Biochemist: The target is a bacterial thioredoxin-dependent peroxiredoxin: MRTIATTAAATMVGLVNVATGRGERDAVQLKPGDPAPDFELPGSDGRWYRLRDFRNLDTVVIAWFPKAFTGGCTKECASIGSSRGALGGFKVRYFGASIDSPDTNRAFAGSLSIDYPILSDPGKAVARAYGVLGATGFPSRWTFFVGKDGRILDIDKRVRPSSHGADVAGRLSQLGTPRVEQVAERVSNPKREVSTQS

The starting design is a nanobody, numbered sequentially rather than by an antibody scheme: QVQLVESGGGSVQPGESLRLSCQASGRSIRDFTMAWYRQAPGKQRELVARINIYDFTKYGDSAWGRFTISRDNTRNTVYLQMTSLNVEDTAVYYCNGREGIFSFGYRIEVYWGRGTQVTVSS

In silico complex, binder last:
């Protein structure tokens, strides 16, 4: 019975993992004070982004979301645009992140006219390092706040898509993120040669 | 810095077509959301058409179905093809460029051309 039990136990463990649709169990649990895992990922704009490039420059916000072109993710991404005034009071690099392909995230960003990069992690390595992969194999809707020293300041695990932009701004304020003067759009038309009046 | 220069305006009769061009210099328009706005006498400036860095387009209600925005990144030029023009399309047309990707707390570069007059009259 011992040999059968050992073989059955090994087979049962393998079958249970396959039957439940779970891959490797995610033991990663990041917390404030931990170093944020580095990454090098393609953005929706066709550029590559590395977390280490922002060391000593900016607070970095990384908003993981489950899947492009879904209602919650659409609301979350659009909420950032409608909160641009409040977010512009802080010196911050904001990234969306998902396991969608670069082409999918390009189409998603384009369809919503998103003006920040959405990072693509189709191999899931960065999502695993951040501990965001759930049992479904998709990232949880978690937002990470990373200080200029590369350490996690806070993790929002209760993201509300429709108020996400305002909630990020409020969290940045609570964290004491350096403030700047409100960035205003500048018109750089050197001369108006044509009257706009009748 | 970026300069935007519109061309192709003029006088046409109702039902005719015009093609506006906006030549950019200083930086590549591939990094910008480009747009055409117009302002008729006594009216507020309104969006006509917009093309983002991903080539997705949006049209103002007055332009939908009749106008097409496009761009040629190799010539650093944005176009507005206007068809089925009517007298309500008479306005100064402005080229606009806004950085397509930016970081919060940094300056957002926005550029305007000087405009080109389009007049539609019988």
């Amino acid at each position: 019975m011992r040999t059968i039990a050992t073989t059955a136990a090994a087979t049962m463990v393998g079958l249970v993992n396959v039957a439940t649709g779970r891959g490797e169990r995610d033991a990663v649990q990041l917390k404030p004070g931990d170093p944020a895992p580095d990454f090098e990922l393609p953005g929706s704009d066709g550029r590559w982004y590395r977390l280490r490039d922002f060391r000593n420059l900016d607070t970095v916000v990384i908003a993981w979301f489950p899947k492009a072109f879904t209602g919650g993710c659409t609301k979350e991404c659009a909420s950032i645009g409608s909160s641009r005034g409040a977010l512009g009071g802080f010196k911050v690099r904001y990234f969306g992140a998902s396991i969608d392909s670069p082409d999918t995230n390009r189409a998603f960003a384009g369809s919503l006219s998103i003006d920040y990069p959405i990072l693509s992690d189709p191999g899931k390595a960065v999502a695993r390092a951040y501990g965001v992969l759930g049992a479904t194999g998709f990232p949880s809707r978690w937002t990470f706040f990373v200080g200029k020293d590369g350490r996690i300041l806070d993790i929002d695990k209760r993201v509300r898509p429709s108020s996400h932009g305002a909630d990020v701004a409020g969290r940045l304020s609570q964290l004491g993120t350096p403030r700047v003067e409100q960035v205003a759009e500048r018109v750089s038309n050197p001369k108006r040669e044509v009257s706009t009046q009748s | 810095q970026v300069q935007l220069v519109e061309s192709g305006g003029g006088s046409v009769q109702p039902g005719e077509s015009l093609r506006l061009s906006c030549q950019a210099s200083g930086r590549s328009i591939r990094d910008f959301t480009m747009a055409w706005y117009r302002q008729a006498p006594g009216k507020q400036r309104e969006l006509v058409a917009r093309i983002n860095i991903y080539d997705f387009t949006k049209y103002g209600d007055s332009a939908w179905g009749r106008f097409t925005i496009s761009r040629d990144n190799t010539r650093n030029t944005v176009y507005l093809q206007m068809t089925s023009l009517n007298v309500e399309d008479t306005a100064v047309y402005y080229c606009n460029g806004r950085e397509g990707i930016f970081s919060f707390g940094y300056r957002i570069e926005v550029y305007w051309g000087r405009g080109t007059q389009v007049t539609v009259s019988s």

How does it sit?

Structural biologist: Its CDR2 lies against the target's helix around Gly110, and Asp31 in CDR1 forms a salt bridge with target Arg47. CDR3 runs across a neighbouring surface, making backbone hydrogen bonds with target Phe90, Val92 and Asp115. All structures here are computed, and every binding outcome is inferred from them rather than measured.

Biochemist: With that design as the baseline, what does Phe104→Val do in CDR3?

Structural biologist: The ring packs against target Ile80, Arg84, Leu87, Gly88, Val92 and Tyr94. The mutation is expected to reduce affinity sharply, and no reliable pose emerges. Valine is probably too short to fill this largely hydrophobic pocket.

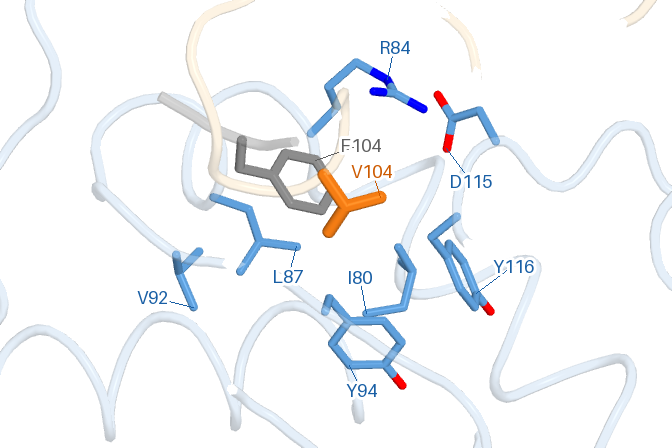
Phe104→Val near target Ile80, Leu87 and Tyr94, with the old side chain gray, the new one orange and target residues blue. The close-ups each come from a single predicted structure, whose polar contacts are dashed; the text goes by what most predictions agree on, which may be fewer bonds.

Biochemist: And Tyr106→Thr, further along the loop?

Structural biologist: Tyrosine hydrogen-bonds to target Asp58 and rests against it and Lys91. Affinity is expected to fall. Threonine makes no consistent contact, presumably because its hydroxyl cannot reach as far.

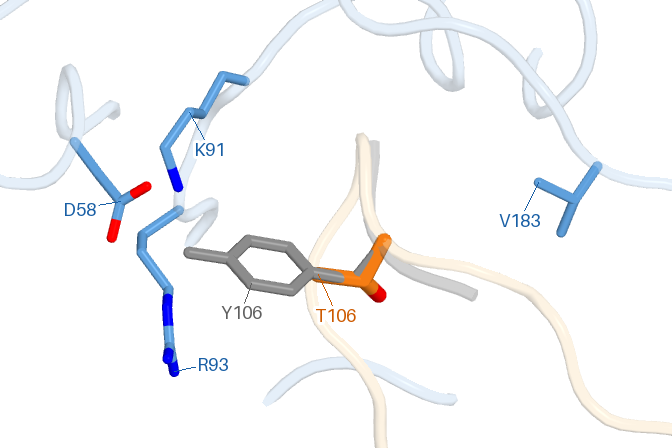
Tyr106→Thr near target Asp58 and Lys91.

Biochemist: What about Tyr54→Trp in CDR2?

Structural biologist: Tyr54 lies against target Ser44, Asp45, Arg106, Ala109 and Gly110. A large loss of affinity is expected, with no dependable placement of the nanobody. The bigger ring may not suit this niche between loop and helix.

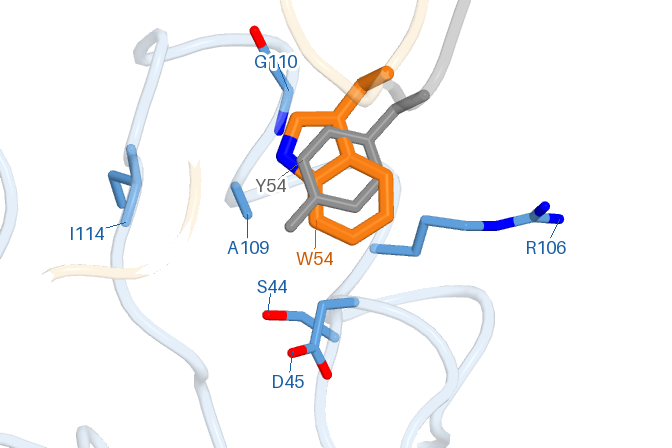
Tyr54→Trp near target Ser44, Arg106 and Gly110.

Biochemist: Suppose Phe102→Trp and Ser103→Arg come together in CDR3.

Structural biologist: Phe102 packs on target Arg84 and Asp115, while Ser103 hydrogen-bonds to target Arg93. Predicted affinity is essentially unchanged. Tryptophan adds contact with target Leu87 and Gly88, but arginine puts a positive charge beside Arg93, and the shifted pose costs binder Phe104 its backbone bond to target Val92. Gains and losses may cancel.

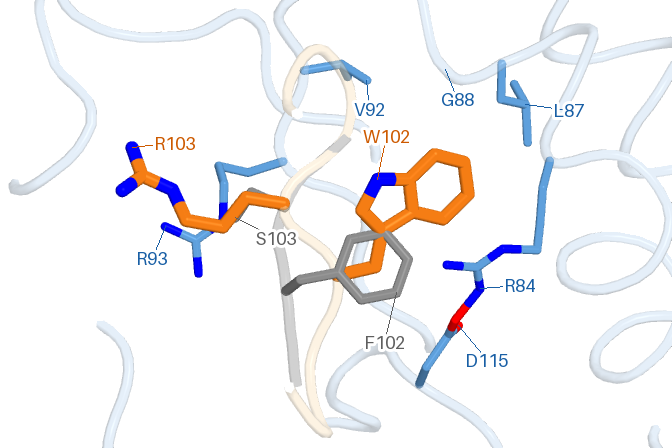
Phe102→Trp and Ser103→Arg near target Arg84, Leu87 and Arg93.

Biochemist: How does Asn52→Thr fare in CDR2?

Structural biologist: Asparagine hydrogen-bonds to the backbone of target Gly110. This candidate is expected to reduce affinity greatly, and its pose is uncertain. A shorter, branched side chain might miss that bond or disturb the loop.

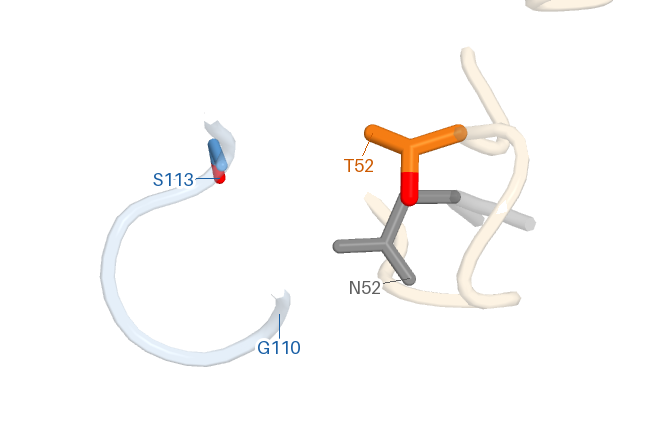
Asn52→Thr near target Gly110 and Ser113.

Biochemist: What if both tyrosines change, with Tyr54→Ile and Tyr106→Trp?

Structural biologist: The first sits by the target's Gly110 helix, and the second reaches target Asp58 and Lys91. Expected affinity drops steeply, and no convincing complex forms. Both hydroxyls disappear and both shapes change, so neither mutation can be singled out.

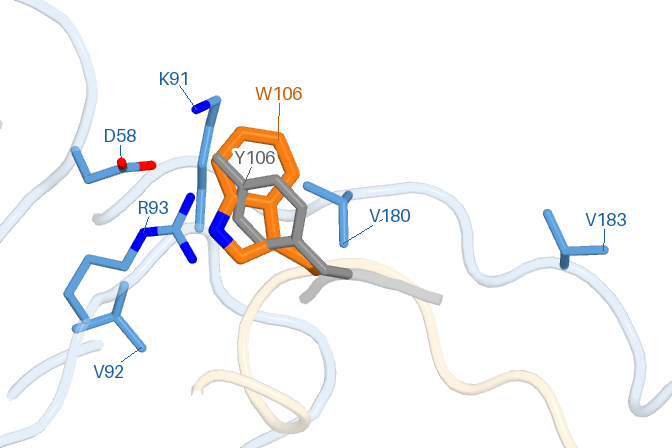
Tyr106→Trp near target Asp58, Lys91 and Arg93.

Biochemist: Take Ser103→Trp by itself.

Structural biologist: Serine touches only target Arg93. This mutation is expected to enhance affinity, so it joins the baseline. The indole spreads over target Tyr49, Arg93, Phe95 and Pro117, probably burying surface that serine leaves bare. The pose adjusts too: binder Tyr106 gains a hydrogen bond to target Arg93, and binder Ile108 a backbone bond to target Arg186, while binder Arg50 loses its bond to target Ser113.

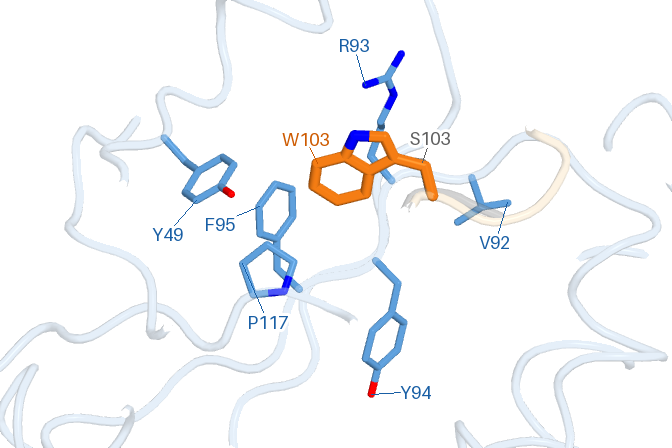
Ser103→Trp near target Tyr49, Arg93, Phe95 and Pro117.

Biochemist: On that baseline, what does Val110→Tyr do late in CDR3?

Structural biologist: Valine touches Glu185 in the target's tail and makes backbone bonds with Arg186 and Ser188 there. Affinity is expected to stay about level, so the baseline stands. Tyrosine meets target Pro190 instead. In the altered pose two salt bridges to the tail vanish, while binder Tyr54 gains a hydrogen bond to target Ser44. The tail contacts may contribute little.

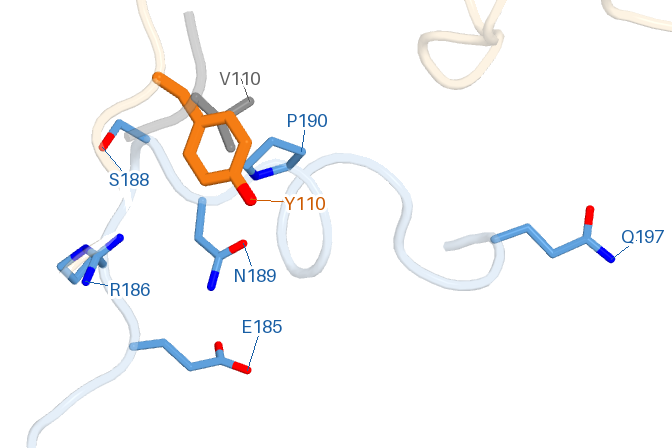
Val110→Tyr near target Glu185, Arg186 and Pro190.

Biochemist: And Asp55→Glu with Phe104→Leu?

Structural biologist: Asp55 in CDR2 has no regular partner, whereas Phe104 occupies its pocket. The pair is expected to reduce affinity substantially. Glutamate finds no partner either. Leucine touches target Leu87, Val92 and Tyr94 but misses Ile80 and Arg84, and the backbone bond to Val92 goes as the pose moves. An underfilled pocket would fit the valine result, though leucine is not tested alone.

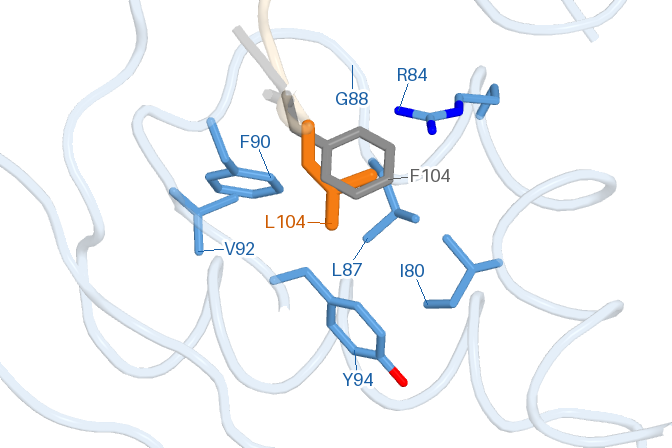
Phe104→Leu near target Ile80, Arg84, Leu87 and Tyr94.

Biochemist: What happens with Trp103→Val?

Structural biologist: Tryptophan covers target Tyr49, Arg93, Phe95 and Pro117. Here the expectation is much lower affinity. Valine retains only Arg93, and binder Tyr106 loses hold of that arginine. Hydrophobicity without breadth seems insufficient.

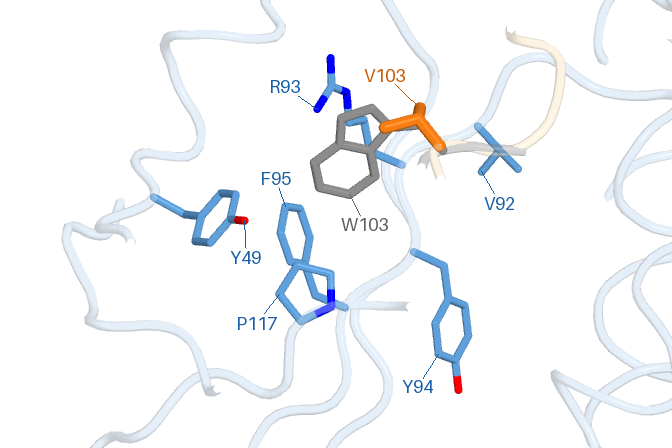
Trp103→Val near target Tyr49, Arg93 and Phe95.

Biochemist: Consider Tyr54→Phe with Gly100→Asp.

Structural biologist: Tyr54 remains against the target's helix and Ser44, while Gly100 in CDR3 grazes target Ile114 and Asp115. Together the mutations are expected to reduce affinity severely, leaving no trustworthy pose. Losing the hydroxyl could matter, as could stiffening the loop or placing an acid near Asp115, but their effects cannot be separated.

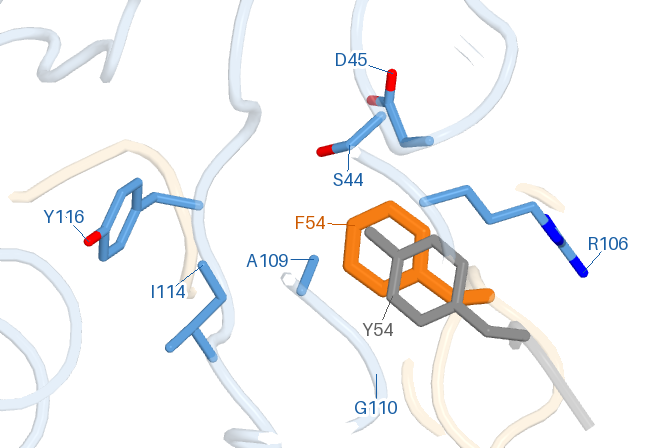
Tyr54→Phe near target Ser44, Arg106 and Gly110.

Biochemist: How about Ile101→Leu with Trp103→Phe?

Structural biologist: Ile101 in CDR3 packs on target Asp45, Asp115, Tyr116 and Pro117, next to the patch under Trp103. Predicted affinity falls a long way. Leucine loses Pro117, phenylalanine misses Tyr49 and Phe95, and binder Tyr106 no longer hydrogen-bonds to target Arg93. Both swaps look conservative, yet each covers less of the target, and either could be responsible.

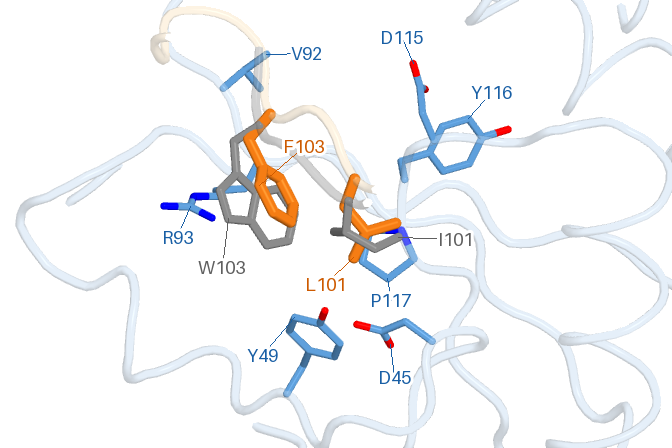
Ile101→Leu and Trp103→Phe near target Tyr49, Arg93 and Pro117.

Biochemist: What does Phe102→Leu do alongside Val110→Tyr?

Structural biologist: Phe102 lies on target Arg84 and Asp115, and Val110 against the tail. This candidate is expected to enhance affinity, and both mutations enter the baseline. Leucine keeps both neighbours and adds a hydrogen bond from its backbone to Arg84, while Tyr110 has no lasting contact. As the pose shifts, binder Ile53 meets target Asp45 and binder Tyr54 bonds to target Ser44. Since Val110→Tyr alone makes little difference, leucine probably drives the gain, perhaps by letting the loop settle, although it may need its partner.

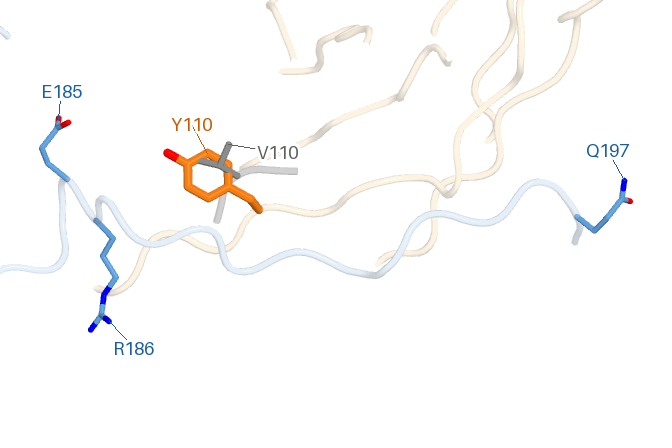
Val110→Tyr near target Glu185 and Arg186.

Biochemist: From there, what about Gly100→Arg with Leu102→Phe?

Structural biologist: Gly100 just brushes target Asp115, and Leu102 holds target Arg84 and Asp115. A major reduction in affinity is expected. Arginine forms a salt bridge with target Asp45 but also approaches the like-charged Arg47. Phenylalanine lands on the target patch around Tyr49 and Phe95, where Trp103 sits in the baseline, and binder Ile53 and Ile101 lose target Asp45. The loop appears displaced, which may outweigh the salt bridge.

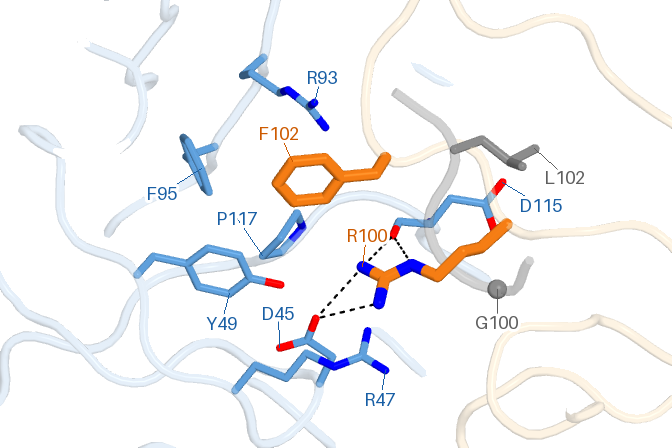
Gly100→Arg and Leu102→Phe near target Asp45, Arg47, Tyr49 and Phe95.

Biochemist: And Trp103→Thr?

Structural biologist: The indole still spans target Tyr49, Arg93, Phe95 and Pro117. Threonine is expected to reduce affinity. It hydrogen-bonds to Arg93 much as the original serine does, but leaves the rest of the patch, and binder Leu102 and Tyr106 each lose a hydrogen bond. The polar contact apparently cannot replace broad packing.

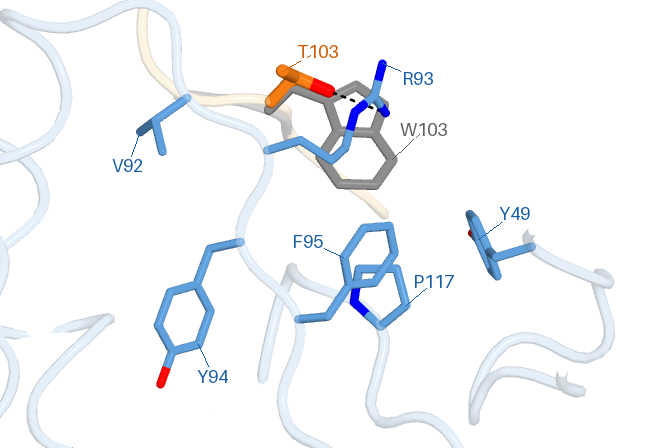
Trp103→Thr near target Tyr49, Arg93 and Phe95.

Biochemist: What does Tyr54→Arg do?

Structural biologist: Tyrosine now hydrogen-bonds to target Ser44 and packs on target Arg106, Ala109 and Gly110. Affinity is expected to decline sharply, and the nanobody finds no credible position. Arginine gives up the ring and could bring a positive charge near Arg106. Given the other substitutions here, a specific need for tyrosine seems plausible.

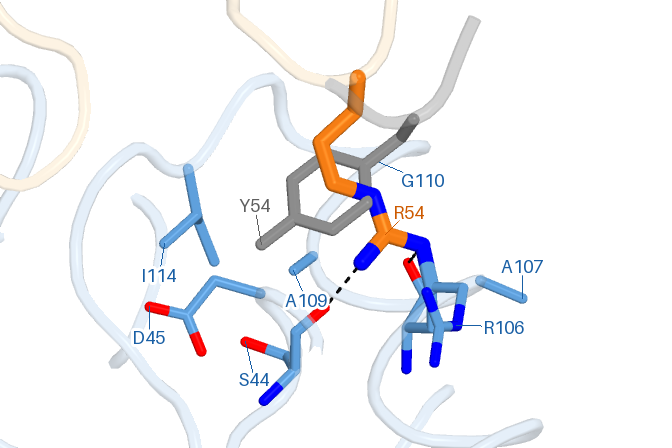
Tyr54→Arg near target Ser44, Arg106 and Gly110.

Biochemist: Which design comes out best overall?

Structural biologist: The one carrying Phe102→Leu, Ser103→Trp and Val110→Tyr. It is expected to enhance affinity greatly over the start, although its modelled interface is only moderately confident.

Its sequence is: QVQLVESGGGSVQPGESLRLSCQASGRSIRDFTMAWYRQAPGKQRELVARINIYDFTKYGDSAWGRFTISRDNTRNTVYLQMTSLNVEDTAVYYCNGREGILWFGYRIEYYWGRGTQVTVSS

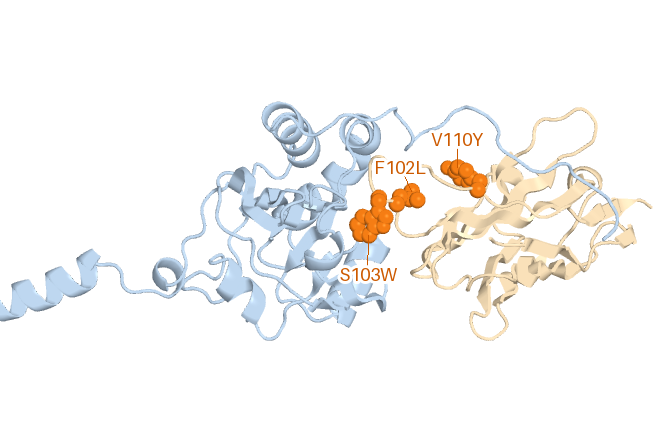
The whole final complex, with the target pale blue, the binder pale orange and side chains that differ from the start as orange spheres.

Biochemist: So what does this target want from a binder?

Structural biologist: The predictions favor a closely fitted CDR3. Binder Phe104 fills the pocket by target Ile80, Leu87 and Tyr94, and binder Trp103 covers target Tyr49, Arg93, Phe95 and Pro117. Binder Tyr106 supplies a long-reaching hydroxyl for target Asp58 and Arg93. Leucine appears to suit binder position 102, with Gly100 and Ile101 best retained, though that evidence comes from paired mutations. In CDR2 the predictions favor Tyr54 against the target's helix, and Asn52, although its starting hydrogen bond is absent from the final model. Binder position 110 and the target's tail seem less important.

They argue against smaller side chains at binder positions 103, 104 and 106, against replacing Tyr54, and, more tentatively, against adding charges next to like charges on the target.